Target: T6SS amidase immunity protein Tai4 family protein, from Pluralibacter gergoviae: MGAKIIHRYYIFMLMIVSLSAAAKVLPETSSFTQQQIFTHWVENRCIGKITADKALVSDANASAAAWLEVSSLPVEVFEKADAAIDKGLKEPLTGSTHYSYNVLKCTLIAQSRDIQHLYSQ
Starting binder, a nanobody numbered sequentially from its first residue: EVQLVESGGGLVQPGGSLRLSCAASGYISSIKVVGWYRQAPGKGREFVAAIRSSGITDYADSVKGRFTISRDNSKNTVYLQMNSLRAEDTAVYYCAAFLRGDALPGYWGQGTQVTVSS

Structure prediction before any mutation:
């Protein structure tokens, strides 16, 4: 094992650190896996259904549309997912009477078997 | 505003063909997806086919291999070529558009009747 091998690893490590410093911007939606893209669509679409704040409804739906833009899944899958979100929102989620936990519920719905099964079909 | 106008429906015998057109006007640069949907009497509206601005197409299982969606950007028109028509394809066919910022279709045409009958 020569000092030359260790020196080359130092050069690679420095170049890696430099590239990491350049990655301070938010990731692109297109950099996610297709399964992540679908899951994020479901979560954002669900957020748009649980609020009376018109600005948040609009932003949540626009955010879901941005995930759809980079999805390769058939449009029909998203329509089935929309119905599954409505079904999931009707299920009770017990907790504090002070909080409804609808944001948590959207996260759970997006990770649910019913939703993830639509992706894997 | 986006306006969608369907045309090309009519009466056809089983096994026949029809070509539906969806002409778009208004602020069409915002359209990301155009889809065809249909509604038979007493039934809910169902997905038929869609084409994305990228050119990606998808189809309902019931129409795969018989229907083809296509786009002519010079005419701002999306087509649905329907071959090997069956009685169960009888419905009002709707064109729908997904705009930038829409998670599901936000604009709908008036519908065009397709009747498959001997």
């Amino acid at each position: 094992m020569g000092a030359k091998i260790i020196h080359r690893y130092y050069i690679f490590m420095l170049m890696i650190v430099s590239l990491s410093a350049a990655a301070k911007v938010l990731p692109e939606t297109s950099s996610f896996t297709q399964q992540q893209i679908f899951t994020h669509w479901v979560e954002n679409r669900c957020i748009g259904k649980i609020t009376a704040d018109k600005a948040l409804v609009s932003d949540a739906n626009a955010s879901a549309a941005a995930w759809l833009e980079v999805s390769s899944l058939p449009v029909e899958v998203f329509e089935k997912a929309d119905a599954a979100i409505d079904k999931g929102l009707k299920e009770p989620l017990t907790g504090s009477t002070h909080y409804s936990y609808n944001v948590l519920k959207c996260t759970l719905i997006a990770q649910s078997r019913d939703i993830q099964h639509l992706y894997s079909q | 505003e986006v306006q969608l106008v369907e045309s090309g429906g009519g009466l056809v015998q089983p096994g026949g063909s029809l070509r539906l057109s969806c002409a778009a006007s208004g602020y069409i640069s915002s359209i990301k997806v155009v889809g065809w949907y249909r509604q038979a009497p007493g039934k809910g509206r169902e997905f038929v086919a869609a084409i994305r601005s990228s050119g990606i197409t998808d189809y309902a299982d019931s129409v795969k291999g018989r229907f083809t969606i296509s786009r002519d950007n010079s005419k701002n028109t999306v087509y649905l070529q329907m071959n090997s028509l069956r009685a169960e394809d009888t419905a009002v066919y709707y064109c729908a558009a997904f705009l930038r910022g829409d998670a599901l279709p936000g604009y709908w045409g008036q519908g065009t009747q397709v009747t498959v009958s001997s």
Every structure and binding effect described here was computed; none was measured.

## Step 1: Lys32Arg + Gly101Tyr

The first step paired Lys32Arg in CDR1 with Gly101Tyr in CDR3. The double mutant is predicted to bind better than the starting design, and it became the current lead. Lys32 had rested against the target's Glu69; Arg32 formed a salt bridge with it. Gly101 had made only marginal contact with the target's Asn61, Ala62 and Ala65, whereas Tyr101 packed against Ala62. A larger side chain at 101 and a firmer charge pairing at 32 may both have helped, but the two changes were not tested separately here, so neither can take the credit.

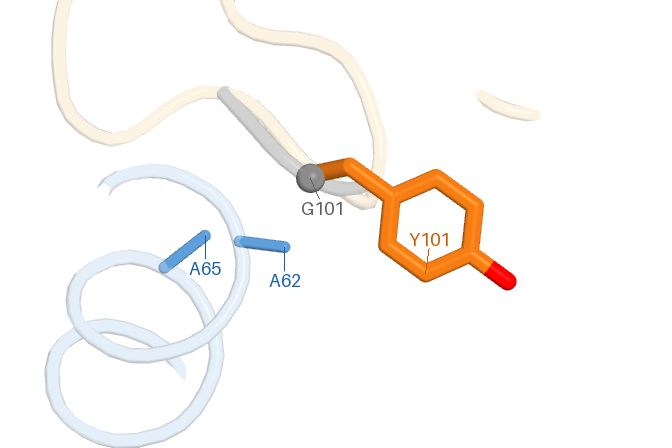
Close-up of Gly101Tyr, with the old side chain in gray, the new one in orange and the target's Ala62 and Ala65 in blue. These views use one predicted model apiece and draw its polar contacts as dashes; a bond that most other predictions lack is treated as absent in the text.

## Step 2: Asp58Glu

Asp58Glu lengthened an acidic side chain in CDR2 by one carbon. The variant is predicted to bind worse, so the current lead stayed in place. Asp58 packed against the target's Pro74 and Val75, and its side chain hydrogen-bonded to the backbone of Val75. Glu58 kept all of this, but the neighbouring Ala50 lost its contact with Val75. The longer side chain may have slightly disturbed the packing around it.

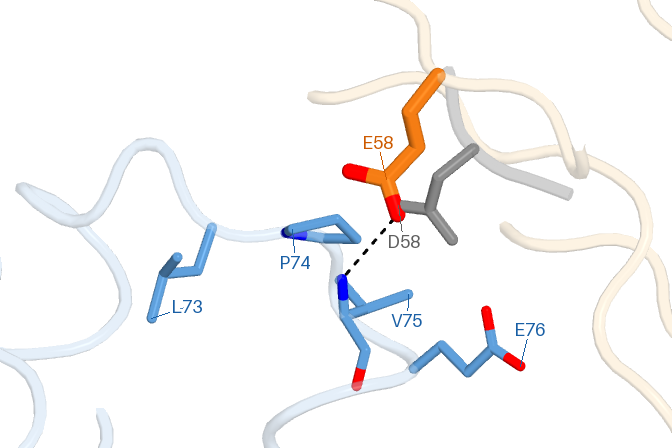
Close-up of Asp58Glu, with the target's Leu73, Pro74, Val75 and Glu76.

## Step 3: Asp58Met

The same CDR2 position was then changed by Asp58Met, which is predicted to bind far worse. It was not carried forward. The model did not settle on a reliable placement for this variant, so its new contacts cannot be described. What methionine certainly lacks is a polar group able to replace the aspartate's hydrogen bond to the backbone of the target's Val75, and that is a likely part of the loss.

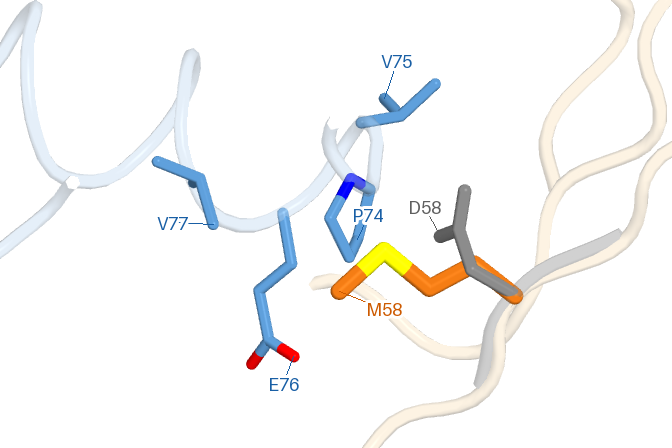
Close-up of Asp58Met, laid onto the earlier design's pose, with the target's Pro74, Val75, Glu76 and Val77.

## Step 4: Arg52Lys

Arg52Lys exchanged one positively charged CDR2 side chain for another. Affinity is expected to fall sharply, and the current lead was kept. The arginine side chain had hydrogen-bonded to the backbone of three target residues, Leu68, Ser71 and Leu73. With lysine, no trustworthy arrangement emerged. Lysine has the charge but fewer hydrogen-bonding groups, which suggests that charge alone is not enough here.

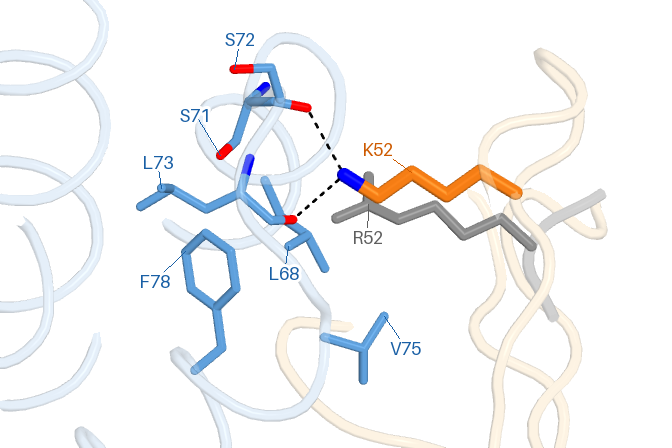
Close-up of Arg52Lys, with the target's Leu68, Ser71, Ser72, Leu73, Val75 and Phe78.

## Step 5: Phe98Trp

Phe98Trp replaced one CDR3 aromatic with a larger one. It is predicted to bind better than the current lead, and took its place. Phe98 had packed against the target's Leu68 and Val75; Trp98 kept the contact with Val75 only, and Ala50 lost its own contact with that residue. The tally of contacts therefore does not account for the gain. Tryptophan's larger aromatic surface is a plausible reason, no more than that.

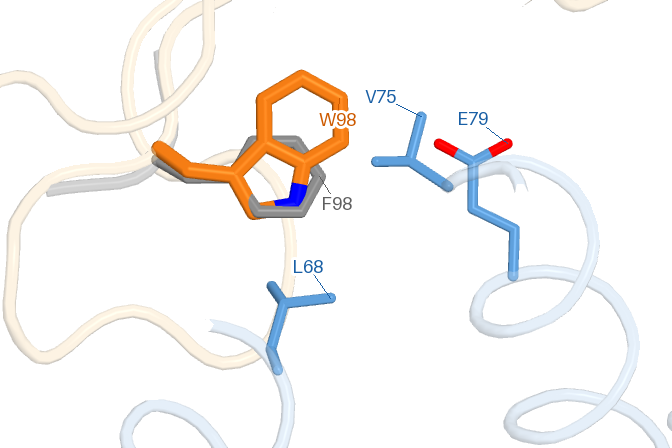
Close-up of Phe98Trp, with the target's Leu68, Val75 and Glu79.

## Step 6: Asp58Tyr + Pro105His

This step joined Asp58Tyr in CDR2 to Pro105His in CDR3. Together they are predicted to bind far worse, and the current lead was retained. Asp58 at this stage packed against the target's Pro74 and still hydrogen-bonded to the Val75 backbone, while Pro105 only grazed Glu79. The variant's pose was too uncertain to read. Tyrosine's bulk may fit poorly where aspartate sat, but with two substitutions made at once the blame cannot be assigned.

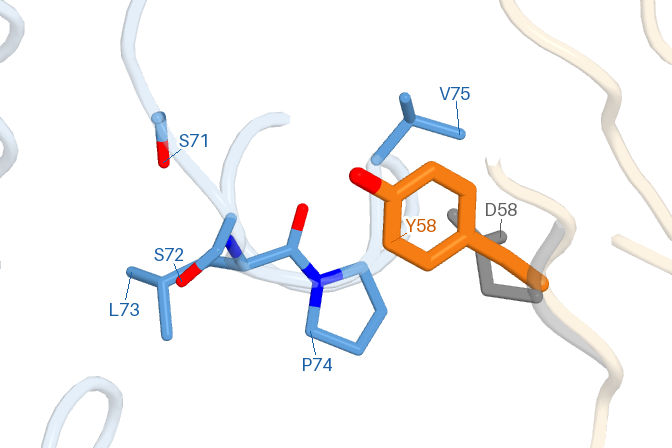
Close-up of Asp58Tyr, laid onto the earlier design's pose, with the target's Ser71, Ser72, Leu73, Pro74 and Val75.

## Step 7: Trp98Val

Trp98Val returned to CDR3 and cut the new tryptophan down to a small aliphatic residue. The change is expected to reduce affinity greatly, and it was dropped. Trp98 had packed against the target's Val75; Val98 lost that contact and made only a faint one with Leu68. Valine is hydrophobic too, so the likely shortfall is size, aromaticity or both.

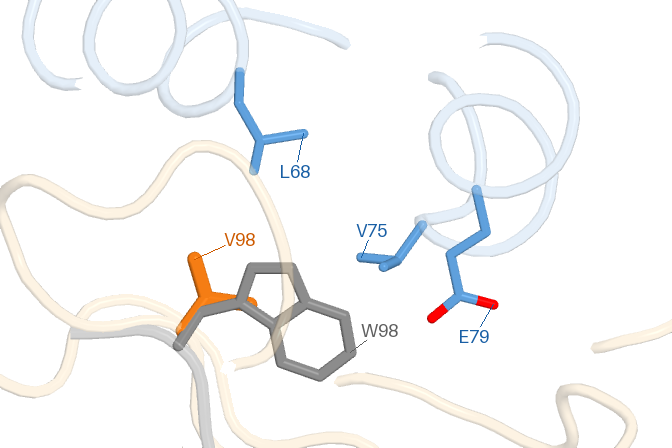
Close-up of Trp98Val, with the target's Leu68, Val75 and Glu79.

## Step 8: Arg32Lys + Arg52Gln

Here Arg32Lys in CDR1 was combined with Arg52Gln in CDR2. The pair is predicted to bind far worse, leaving the current lead unchanged. Arg32 was by now touching the target's Glu69 only lightly, whereas Arg52 still held the backbone of Leu68, Ser71 and Leu73. Neither replacement could be placed with confidence. Glutamine is polar but shorter and uncharged, and the earlier failure of Arg52Lys makes position 52 the likelier culprit, though this pair does not prove it.

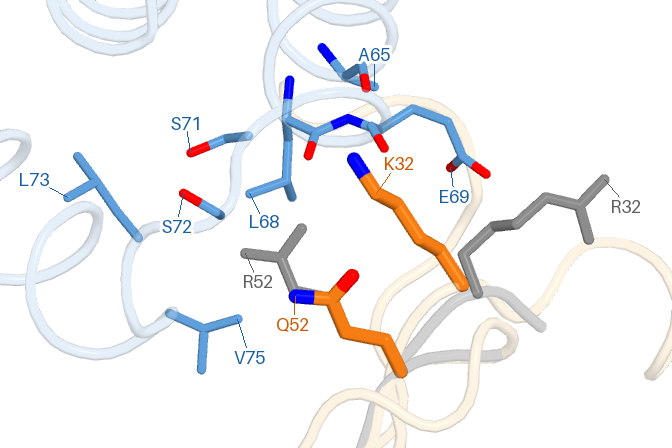
Close-up of Arg52Gln and Arg32Lys, laid onto the earlier design's pose, with the target's Ala65, Leu68, Glu69, Ser71, Ser72, Leu73 and Val75.

## Step 9: Asp58Glu

Asp58Glu was tried again, now beside Trp98 instead of Phe98. This time predicted binding was essentially unchanged, and the current lead kept aspartate. Glu58 preserved the hydrogen bond to the target's Val75 backbone and the packing on Pro74, and also packed against Val75. The Ala50 contact that vanished in the first test was already absent from this lead, which may be why the substitution cost less.

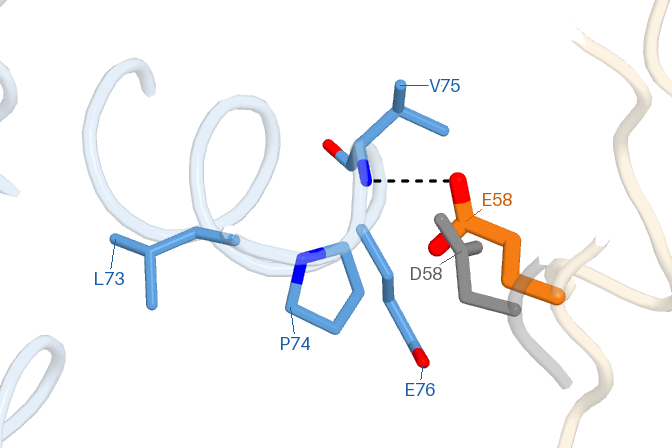
Close-up of Asp58Glu in the Trp98 background, with the target's Leu73, Pro74, Val75 and Glu76.

## Step 10: Ala103Leu + Leu104Arg

Two adjacent CDR3 residues changed together, Ala103Leu and Leu104Arg. The result is predicted to bind far worse and was set aside. Ala103 had packed against the target's Trp41, and Leu104 against Trp41, Glu79 and Asp82. The model gave no dependable position for either new side chain. Arginine might have been expected to suit the two acidic residues, so simple charge matching does not explain the result, and the pair leaves open which change did the harm.

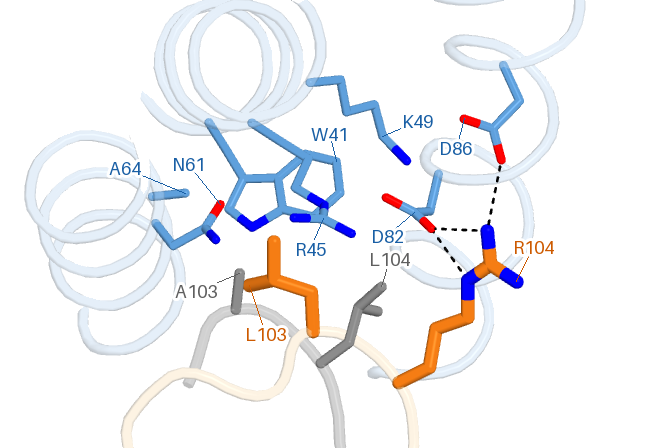
Close-up of Ala103Leu and Leu104Arg, with the target's Trp41, Arg45, Lys49, Asn61, Ala64, Asp82 and Asp86.

## Step 11: Val33Ile

Val33Ile added a single methylene group in CDR1. It is predicted to bind far better, and became the current lead. Val33 had made only slight contact with the target's Val75; Ile33 packed against both Val75 and Leu68. The extra hydrophobic reach toward two hydrophobic target residues probably underlies the improvement.

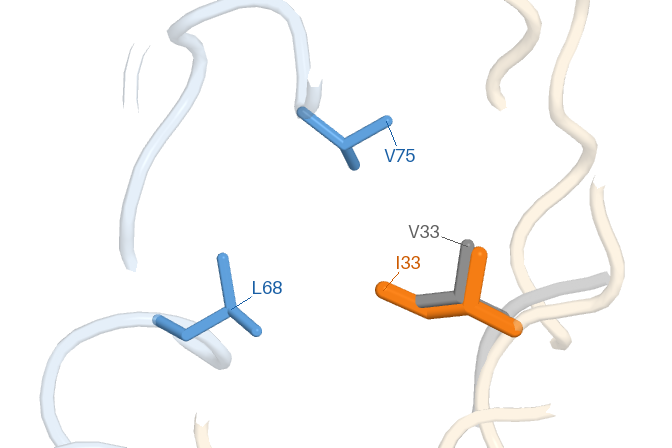
Close-up of Val33Ile, with the target's Leu68 and Val75.

## Step 12: Gly106Ser

Gly106Ser placed a small polar side chain late in CDR3. No meaningful change in binding is predicted, so the current lead stood. Neither the glycine nor the serine made a lasting contact with the target, which fits the flat result.

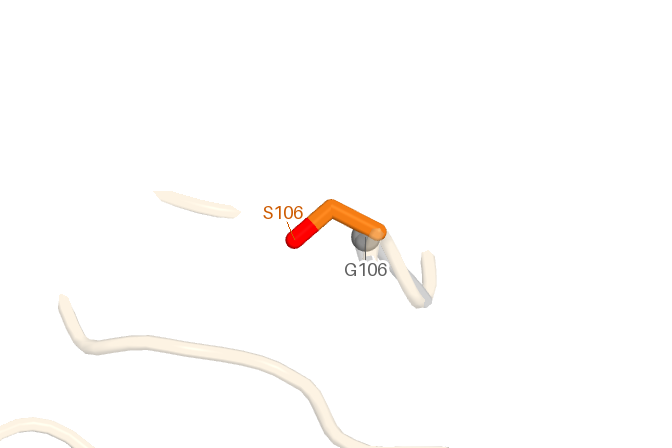
Close-up of Gly106Ser, where no target residue is close enough to be drawn.

## Step 13: Asp58Asn

Asp58Asn removed the negative charge from the CDR2 residue while nearly preserving its size. Predicted binding came out level with the current lead, which was not replaced. Asn58 reproduced the aspartate's contacts: packing on the target's Pro74 and a side-chain hydrogen bond to the Val75 backbone. The charge itself therefore seems to matter little here, provided the hydrogen bond survives.

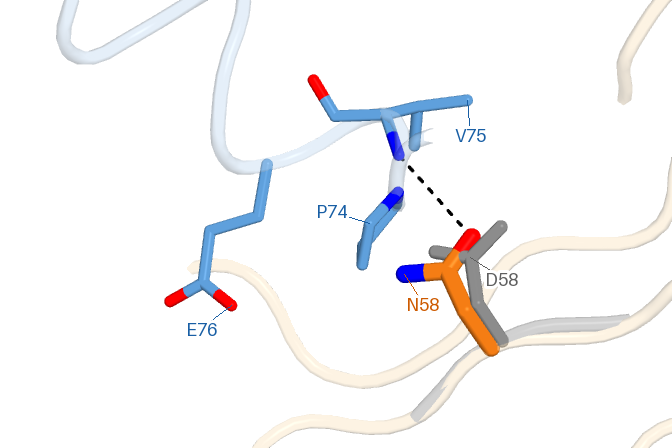
Close-up of Asp58Asn, with the target's Pro74, Val75 and Glu76.

## Step 14: Arg32Asn

With Arg32Asn, the CDR1 arginine gave way to a shorter, neutral side chain. The variant is predicted to bind worse and went no further. Arg32 had been lightly touching the target's Glu69, but Asn32 reached nothing steadily, and the adjacent Ile33 lost its packing on Val75. Losing a positive charge near an acidic residue is a reasonable explanation, with the disturbance at Ile33 perhaps adding to it.

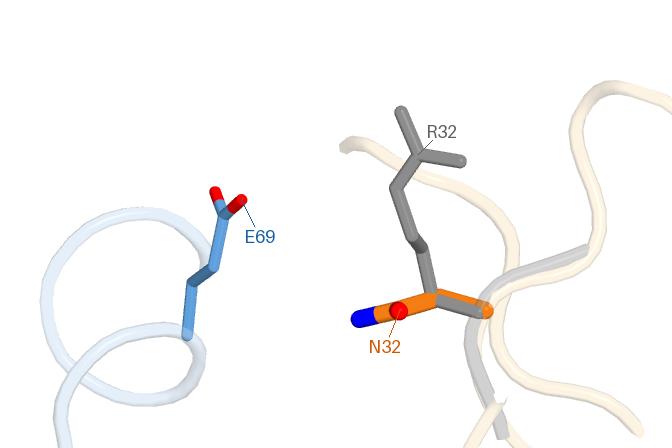
Close-up of Arg32Asn, with the target's Glu69.

## Step 15: Arg52Gly

Arg52Gly stripped the CDR2 side chain away altogether. A large loss of affinity is expected, and the current lead remained. Glycine has no side chain with which to replace the arginine's hydrogen bonds to the backbone of the target's Leu68, Ser71 and Leu73, and the model offered no convincing pose without them.

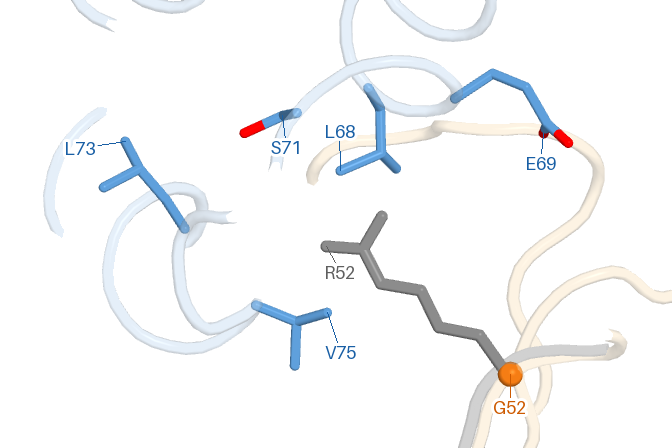
Close-up of Arg52Gly, laid onto the earlier design's pose, with the target's Leu68, Glu69, Ser71, Leu73 and Val75.

## Step 16: Leu99Thr

Leu99Thr swapped a greasy CDR3 residue for a smaller, polar one. It is expected to enhance affinity, and was adopted as the current lead. Neither Leu99 nor Thr99 held a steady contact with the target. The visible difference lay in CDR1, where Arg32 again packed against the target's Glu69 and formed a salt bridge with it. The benefit may thus be indirect, though the contacts do not show how one residue influences the other.

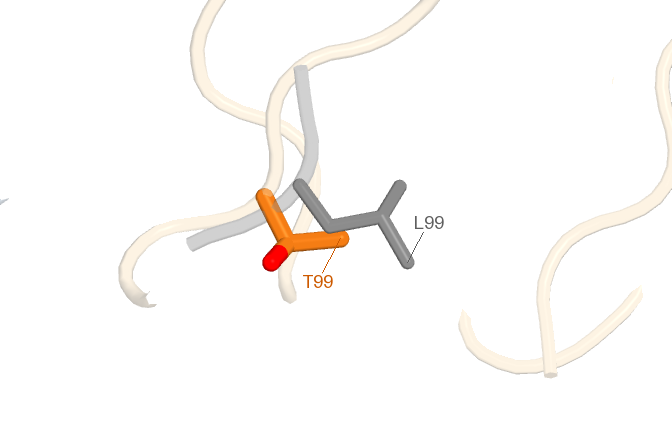
Close-up of Leu99Thr, where no target residue is close enough to be drawn.

## Step 17: Ala103Glu

Ala103Glu put a long, acidic side chain at a CDR3 position occupied by a small one. It is predicted to bind worse, so alanine was kept. Ala103 packed against the target's Trp41. Glu103 kept that contact, added packing on Arg45, Asn61 and Ala64, formed a salt bridge with Arg45, and hydrogen-bonded to Trp41 through its own backbone. On contacts alone this should have looked favorable, and they do not explain the decline.

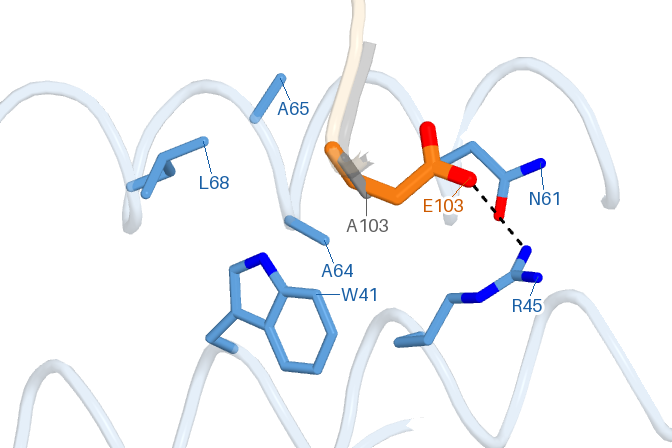
Close-up of Ala103Glu, with the target's Trp41, Arg45, Asn61, Ala64, Ala65 and Leu68.

## Step 18: Asp58Leu

Asp58Leu put a hydrophobic side chain of similar size at the CDR2 position. The variant is predicted to bind far worse, and the current lead was left as it was. Leu58 still packed against the target's Pro74 but lost the hydrogen bond to the Val75 backbone. Ile33 also lost its contact with Val75, and Arg52 its bond to the Leu73 backbone; a new backbone hydrogen bond from Ala103 to Trp41 did not make up for this. A side chain that cannot hydrogen-bond appears to be a poor fit here.

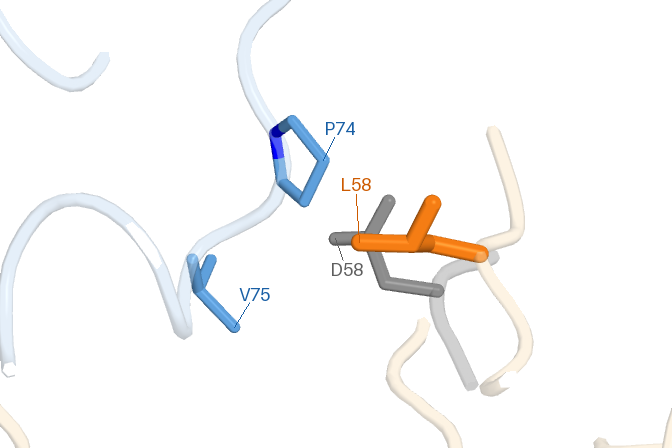
Close-up of Asp58Leu, with the target's Pro74 and Val75.

## The final design

The lead after the last step carries Lys32Arg, Val33Ile, Phe98Trp, Leu99Thr and Gly101Tyr, and is predicted to bind far better than the starting nanobody.

Final binder: EVQLVESGGGLVQPGGSLRLSCAASGYISSIRIVGWYRQAPGKGREFVAAIRSSGITDYADSVKGRFTISRDNSKNTVYLQMNSLRAEDTAVYYCAAWTRYDALPGYWGQGTQVTVSS

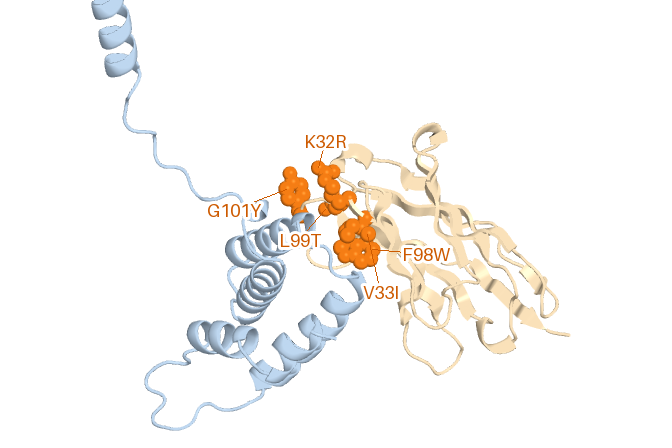
The whole final complex, with the target in pale blue, the binder in pale orange and the side chains that differ from the start as orange spheres.

## What this target wants from a binder

The predictions favor a binder that grips the exposed backbone of the target's 68–75 stretch and covers its hydrophobic side chains. Arginine at 52 is the clearest requirement: lysine and glycine each failed badly alone, as did glutamine alongside another change. Position 58 favors a compact polar side chain that hydrogen-bonds to the Val75 backbone. Aspartate and asparagine serve equally, glutamate depends on its surroundings, and methionine and leucine are best avoided.

Against Leu68 and Val75, the predictions favor isoleucine at 33 and a large aromatic at 98, with tryptophan ahead of phenylalanine and valine far behind. Arginine at 32 suits the acidic Glu69 better than asparagine does; its edge over lysine was seen only in paired changes. Tyrosine at 101 looks useful, with the same caveat.

Near Trp41, alanine at 103 is preferred to glutamate, even though glutamate gains contacts. Leucine at 103 and arginine at 104 failed together, so keeping Ala103 and Leu104 is the cautious choice. Tyr37 and Phe47 also contact the target, around Val75, Glu76 and Glu79, but were never varied. Away from the interface, threonine at 99 helped for reasons that remain unclear, while position 106 tolerated serine without gain.